Designing an antibody Fv against a Gordonia HTH arsR-type domain-containing protein

The site on this target, an HTH arsR-type domain-containing protein from Gordonia, posed a problem of mixed chemistry. Its strands and adjoining loops set arginine, lysine and glutamate beside a methionine and a histidine, so a binder had to accommodate both charges, nonpolar surface and exposed backbone in a small area. Nothing was assayed, and all structures and binding effects here are model predictions.

Target sequence: MSDFDADSWAARFTLLSDPTRLRLVAEMHAHPGSTVAELAAAIGITENAASQSIRALRDQGWVRSEKMGRMVHYEVVGDAIVHRILHDIIGVGHISPAHGHDHAHP

Starting Fv: VH: EVKLEESGGGLVQPGGSLKLSCAASGFTFSDYGMSWVRQTPDKRLELVAATAGKVSKSYYPDSVKGRFTISRDRAKNTLYLQMSSLKSEDTAMYYCTRSDRGSIDGEMYWGQGTLVTVSA VL: DIVMTQSQKFMSTSVGDRVTVTCKASQNVEDELAWYQQKPGQSPKGLIYSATNRQSGVPDRFIGSGSGTDFTLTISNVQSGDLAEYFCQQYYDMPSTFGAGTKLELK

The predicted pose of the binder on its target:
């Protein structure tokens, strides 16, 4: 592991220390390509609050976006490290220490 | 240079199926939204499918929804249009298109087209 | 769907003239409008994006203008090679939609 950048990762993880942003990321993971309106409705927050949180998540490399027509669509970035972290946080299973976490995620 | 080359057009009977391909080169394939636009015999242009580049989102107008599927193979830099339950009104020249400079641009790059004729 | 209207189906002109092609949107599309040129036997070619910006390689005699609902493509110093059909397209809302075209003919 060369070039570990603790300052950059600290900034990225600081954003996830908020339950609203964690819920947004989880919703985007479950429903890739969601709009701000859909995400706000799913989490139970205003569109303005969702938009502000999503912008921060995008700026720190958790989320990507693309406009199609007048709507902007959001999803978790395709980075393997990000996907591994989010799978561990959002994933459905707790792994028993005795039978080894076999994280055969390819 | 951006290049888009369509293939797979032909004559099919109503109710038939056809898969169009668009070989793309000269740009980072995954970064750009792409579309299929058809031109009917009366020269009218109509979007029939669009897919985003960076996110997993596609759009279909009601006239083809449920019958057409857009997809891409990122390893082969190829865009596809799977067409099924074809009707005579689907007869058209089918163009593969790519946006310019992101989501605010129209269809600035067009292939040469592939002809689909649906006739009994 | 947003309807794009090109009220003139045909326009006749002479080399050296100035011609203006119009396009009207059924609702506000801001500046998310494109113009295309299609010469006989060829595929469409992008000319203008964002209502006013020329695509790379397009001569500066092609001038797009307008915003909201009313748009124009002005071709100054018309050349014989400008004999083509011109289409407008809004990409503000999905589905994106095209005008029916204006065919430019030389006298």

Numbering is sequential along each chain, not by an antibody scheme. At the start, heavy-chain CDR-H2 lay along the target's R64 to E66 and reached H73 and E75, while the light chain met K67 through R70. Each design was made from, and compared with, the best so far, called the incumbent.

Heavy-chain V55->N with light-chain M94->H was predicted to be highly unfavorable for binding. The valine had rested against the target's R64, S65, E66, H73 and E75, and the methionine against M68 and G69. The model could not place the variant reliably. Making two nonpolar contacts polar was a plausible cause, though their shares were unknown.

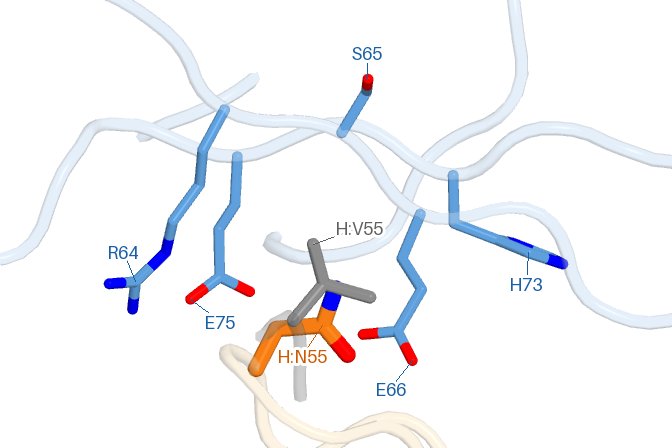
Heavy-chain V55->N laid onto the earlier pose by target R64, S65, E66, H73 and E75, with old side chains gray, new ones orange and target residues blue. Only one of the repeated predictions is pictured each time, with dashes for its possible hydrogen bonds; the text counts only contacts that most of the models share.

The bottom line on heavy-chain G33->N and T51->F was much poorer predicted binding. The glycine, in CDR-H1, had only grazed the target's E66, and the threonine, in CDR-H2, had grazed M68. No dependable complex emerged. Both replacements were larger and may have crowded the loops.

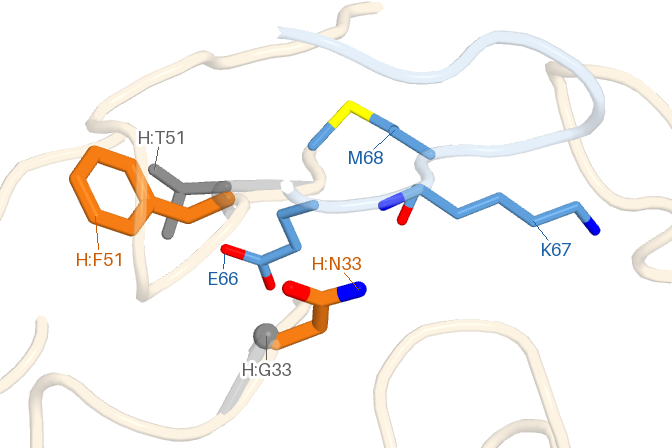
Heavy-chain T51->F and G33->N laid onto the earlier pose near target E66, K67 and M68.

Heavy-chain S56->H and K57->Y made the binder a stronger partner in the model, and this design became the incumbent. Histidine kept the serine's hydrogen bonds to the target's E75. Where lysine had met only H73, tyrosine also reached M68, and heavy-chain A50 joined it there. An aromatic ring suits a methionine neighbor, so better coverage of M68 may have helped, but neither substitution was tested alone.

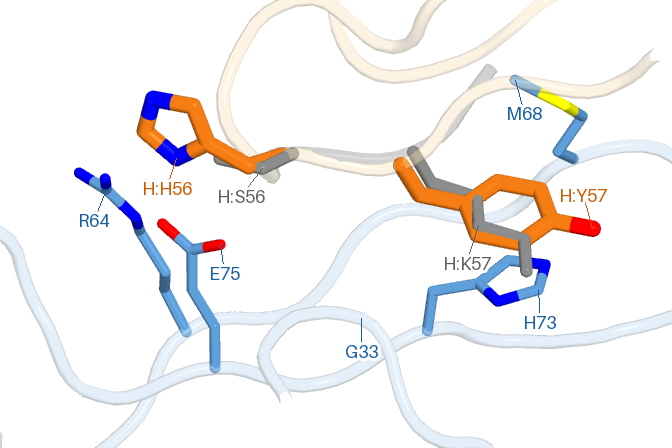
Heavy-chain S56->H and K57->Y with target G33, R64, M68, H73 and E75.

The heavy-chain A50->F and Y57->W variant had far weaker predicted binding than the incumbent. Both original residues had touched the target's M68, and the tyrosine H73 as well. The variant's placement was uncertain, so overfilling the space around M68 with large rings was only an inference.

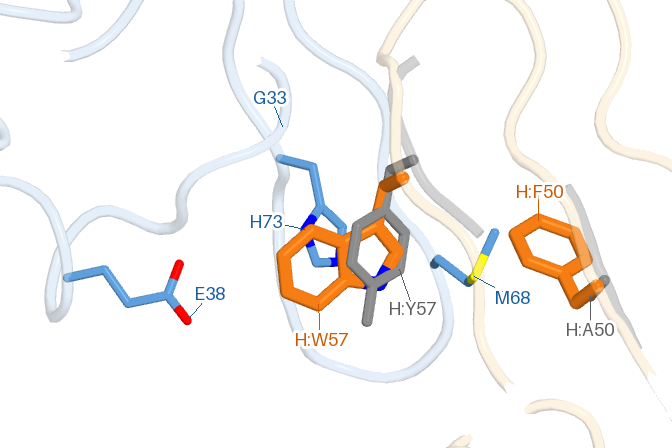
Heavy-chain Y57->W and A50->F laid onto the earlier pose near target G33, E38, M68 and H73.

For heavy-chain S103->G with light-chain Y92->F, predicted binding held about steady, and the incumbent stayed. Heavy-chain position 103, in CDR-H3, had no lasting target contact either way. Phenylalanine preserved the tyrosine's packing and backbone-to-backbone hydrogen bond with the target's R70, suggesting that the hydroxyl was dispensable.

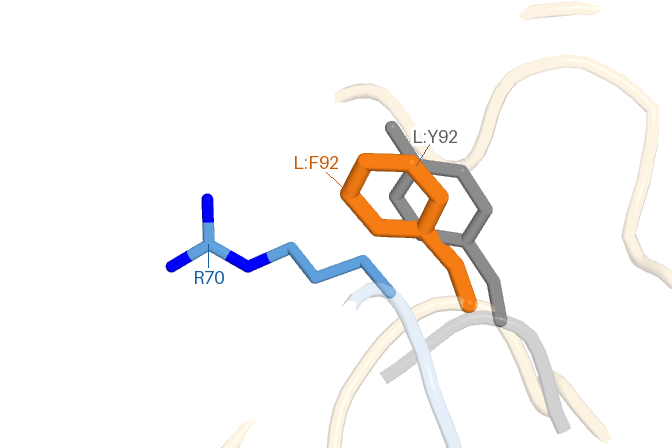
Light-chain Y92->F beside target R70.

Heavy-chain V55->I with I104->F had essentially no computed effect on binding and was not kept. Isoleucine, also branched and nonpolar, reproduced the valine's contacts. Heavy-chain position 104 exchanged a faint touch on the target's K67 for packing against M68, and heavy-chain Y57 reached the target's G33. The added contacts brought no evident benefit.

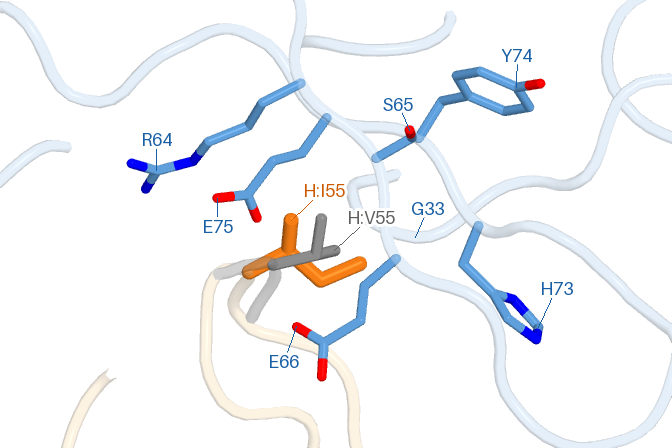
Heavy-chain V55->I with target G33, R64, S65, E66, H73, Y74 and E75.

Heavy-chain H56->F and Y57->K came down to poorer predicted binding. Phenylalanine kept the backbone hydrogen bond to the target's E75 and touched the target's H103, but its ring could not supply the histidine's other bond to E75. Lysine still met M68 and H73, although heavy-chain A50 lost M68. Either the missing polar partner or the loss of the tyrosine ring could have mattered.

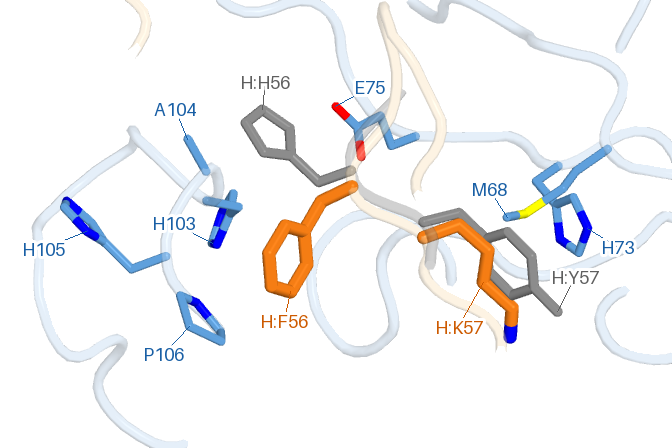
Heavy-chain H56->F and Y57->K with target M68, H73, E75 and H103 through P106.

Heavy-chain G102->F with light-chain Y92->S left the binder far weaker than the incumbent in the model. The glycine had made no persistent target contact, while the tyrosine had lain against the target's R70 and bonded to its backbone. The variant found no reliable arrangement. Replacing glycine can disturb a loop such as CDR-H3, but the serine could not be ruled out.

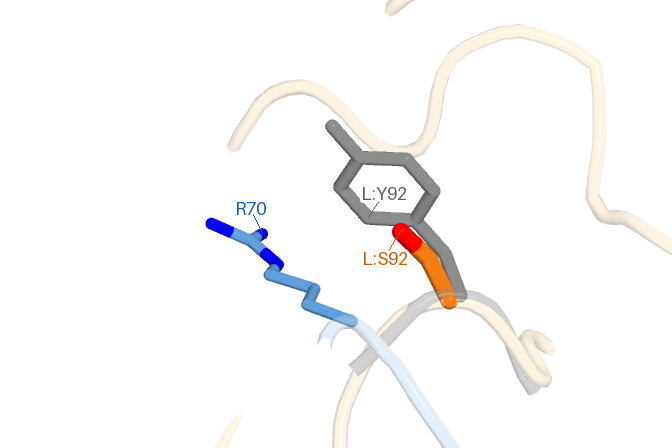
Light-chain Y92->S beside target R70.

The variant carrying heavy-chain T51->W and light-chain E32->Y was predicted to bind much more weakly than the incumbent. The glutamate, in CDR-L1, had formed a salt bridge with the target's K67, which neutral tyrosine could not replace. Tryptophan added bulk where threonine had just brushed M68. With no trustworthy complex, lost charge and crowding both remained possible causes.

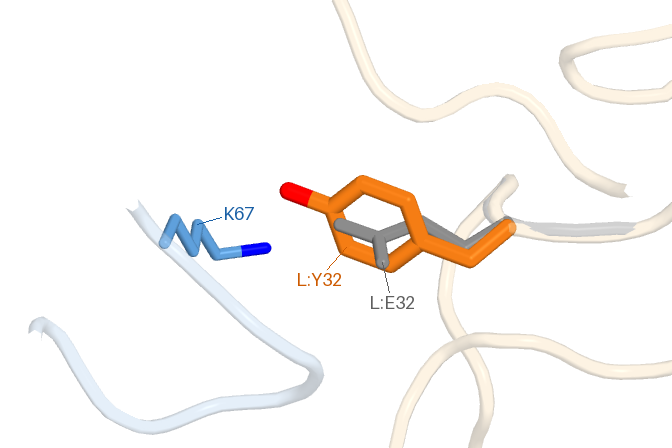
Light-chain E32->Y laid onto the earlier pose beside target K67.

For heavy-chain A52->L with light-chain Y92->N, predicted binding was much higher, and this design became the incumbent. Alanine had met only the target's E66, whereas leucine extended to M68 and H73. Heavy-chain K54 gained packing against R64, and heavy-chain Y59 against M68. Asparagine gave up the tyrosine's packing on R70 but kept the backbone hydrogen bond. Leucine filling a gap across the strands seemed the likelier explanation, although it was not tested alone.

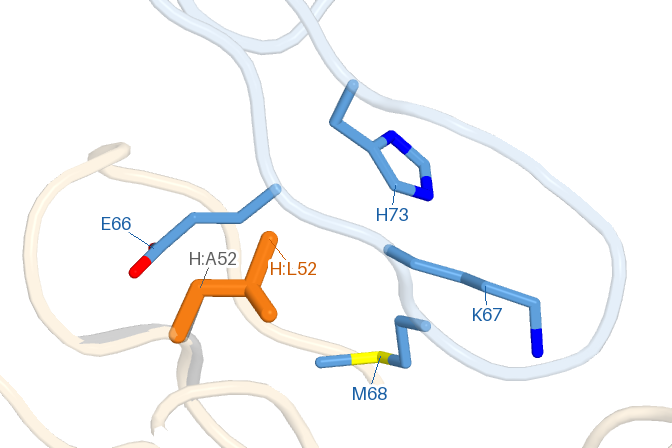
Heavy-chain A52->L with target E66, K67, M68 and H73.

Heavy-chain T51->M with S103->Y was about neutral for predicted binding and was not adopted. Methionine, like threonine, only skimmed the target's M68. The serine had by now settled against K67; tyrosine met M68 instead, while heavy-chain I104 lost that contact. One partner for M68 apparently replaced another.

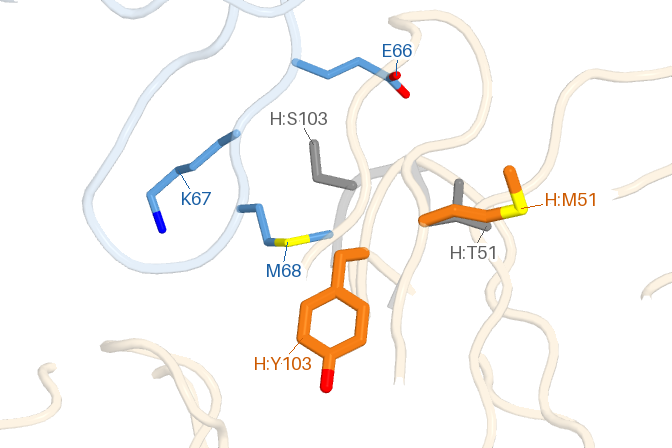
Heavy-chain S103->Y and T51->M with target E66, K67 and M68.

The bottom line on heavy-chain L52->Y and I104->L was a large drop in predicted binding. Tyrosine retained the leucine's partners, added the target's K67, and hydrogen-bonded to H73 and the backbone of E66 and M68. Heavy-chain position 104 stayed on M68. Light-chain N92 gained packing against R70, but heavy-chain S103 lost K67 and light-chain M94 lost G69. The contacts did not readily explain so large a drop; the ring may have pushed neighboring loops out of position.

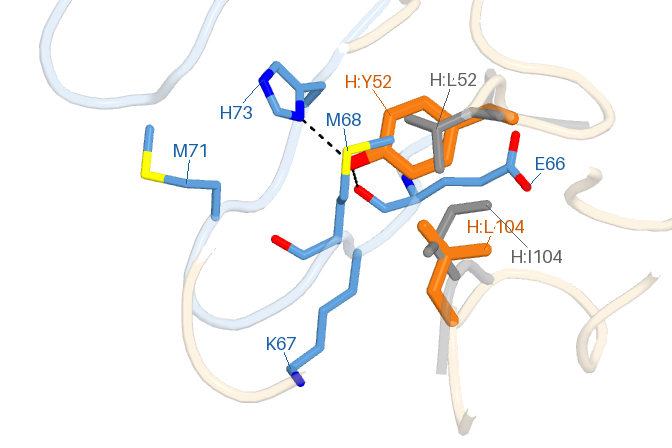
Heavy-chain L52->Y and I104->L with target E66, K67, M68, M71 and H73.

Heavy-chain K54->L and D105->E left the binder about as strong as the incumbent in the model, and were not retained. Leucine kept the lysine's backbone hydrogen bonds to the target's R64 and E66 and its packing against R64, so the positive charge appeared unnecessary. Neither acid at heavy-chain position 105 engaged the target consistently.

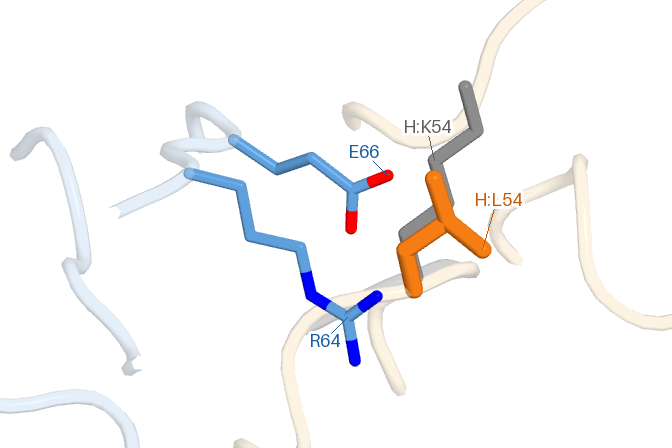
Heavy-chain K54->L with target R64 and E66.

The design with heavy-chain V55->I and light-chain N53->S had weaker predicted binding than the incumbent. Isoleucine lost the valine's contact with the target's H73, and heavy-chain K54 lost its packing against R64, though heavy-chain Y57 reached the target's G33. Light-chain position 53, in CDR-L2, had no stable contact before or after. Isoleucine had been tolerated earlier, so it may have fitted less well near heavy-chain L52, or the serine may have acted indirectly.

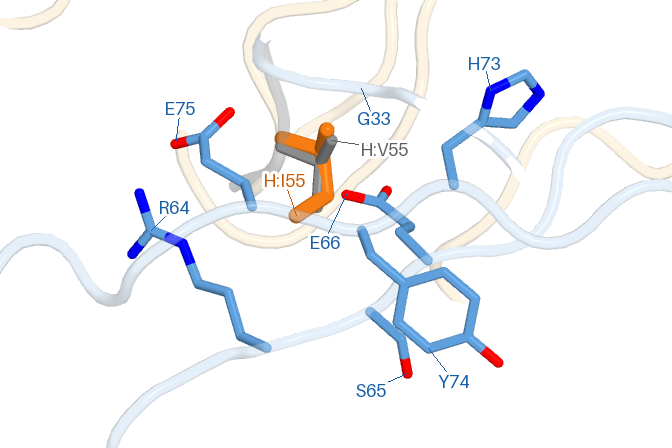
Heavy-chain V55->I with target G33, R64, S65, E66, H73, Y74 and E75.

For heavy-chain L52->G and K54->T, predicted binding was far lower. Glycine hardly reached the target's E66 and M68 and left H73 altogether. Threonine kept the backbone hydrogen bonds and added a bond to E66, but no longer lay against R64. The new polar contact apparently could not make up for the lost packing.

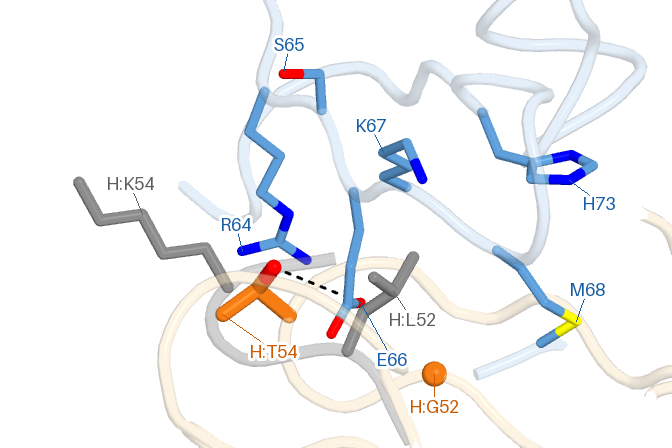
Heavy-chain K54->T and L52->G with target R64 through M68 and H73.

Heavy-chain Y57->Q with light-chain M94->Q was computed to be strongly unfavorable. The heavy-chain glutamine kept the target's H73 but lost M68, and the light-chain glutamine kept M68 but lost G69. Heavy-chain A50 and Y59 also left M68, and heavy-chain K54 lost its packing against R64. Polar amides probably made a poor substitute for the largely nonpolar cover around the methionine.

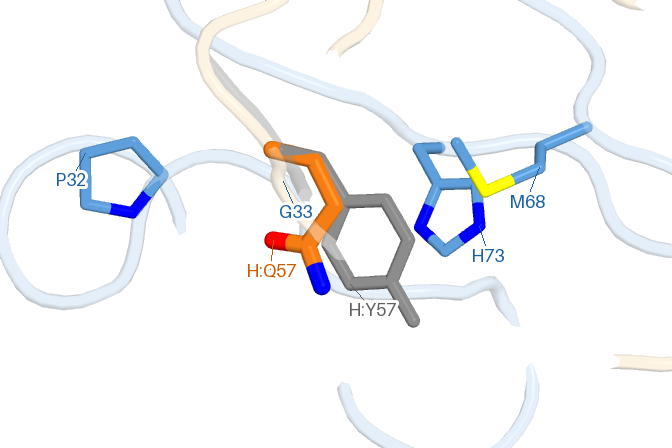
Heavy-chain Y57->Q with target P32, G33, M68 and H73.

The best design overall carried heavy-chain A52->L, S56->H and K57->Y with light-chain Y92->N. Its predicted binding was far better than the start's, with moderate confidence in the modelled interface.

Final Fv: VH: EVKLEESGGGLVQPGGSLKLSCAASGFTFSDYGMSWVRQTPDKRLELVAATLGKVHYSYYPDSVKGRFTISRDRAKNTLYLQMSSLKSEDTAMYYCTRSDRGSIDGEMYWGQGTLVTVSA VL: DIVMTQSQKFMSTSVGDRVTVTCKASQNVEDELAWYQQKPGQSPKGLIYSATNRQSGVPDRFIGSGSGTDFTLTISNVQSGDLAEYFCQQYNDMPSTFGAGTKLELK

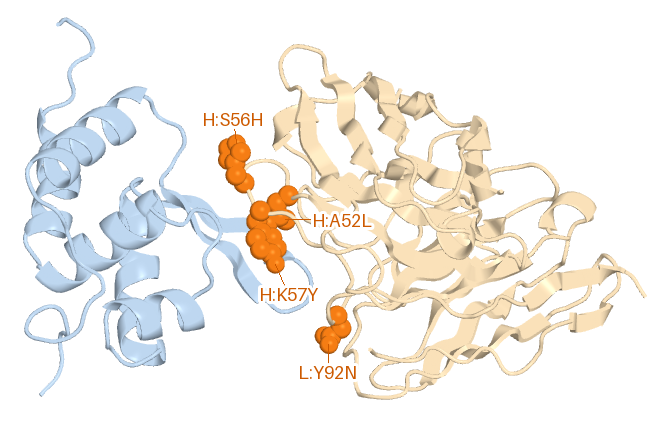
The whole final complex, with the target pale blue, the binder pale orange and side chains that differ from the start as orange spheres.

The predictions favored a CDR-H2 that hydrogen-bonded through its backbone, at heavy-chain G53 to V55, to the target's R64 and E66, with fitted packing over M68 and H73. That meant a medium aliphatic leucine at heavy-chain 52, valine at 55, a hydrogen-bonding side chain at 56 for the target's E75, and tyrosine at 57. Heavy-chain A50, Y59 and I104 and light-chain M94 completed the cover on M68. The best design also retained acidic light-chain E32 and D93 opposite the target's K67 and R70, although D93 was never varied. Light-chain 92 held its backbone bond to R70 without needing a ring, and heavy-chain 54 and 103 tolerated some change.

The predictions argued against large aromatics at heavy-chain 50, 51, 52 and 102, glycine at heavy-chain 52, polar replacements at heavy-chain 55 and light-chain 94, glutamine at heavy-chain 57, and removing the light-chain E32 charge. Every design paired two substitutions, so these cautions are less certain for any single position.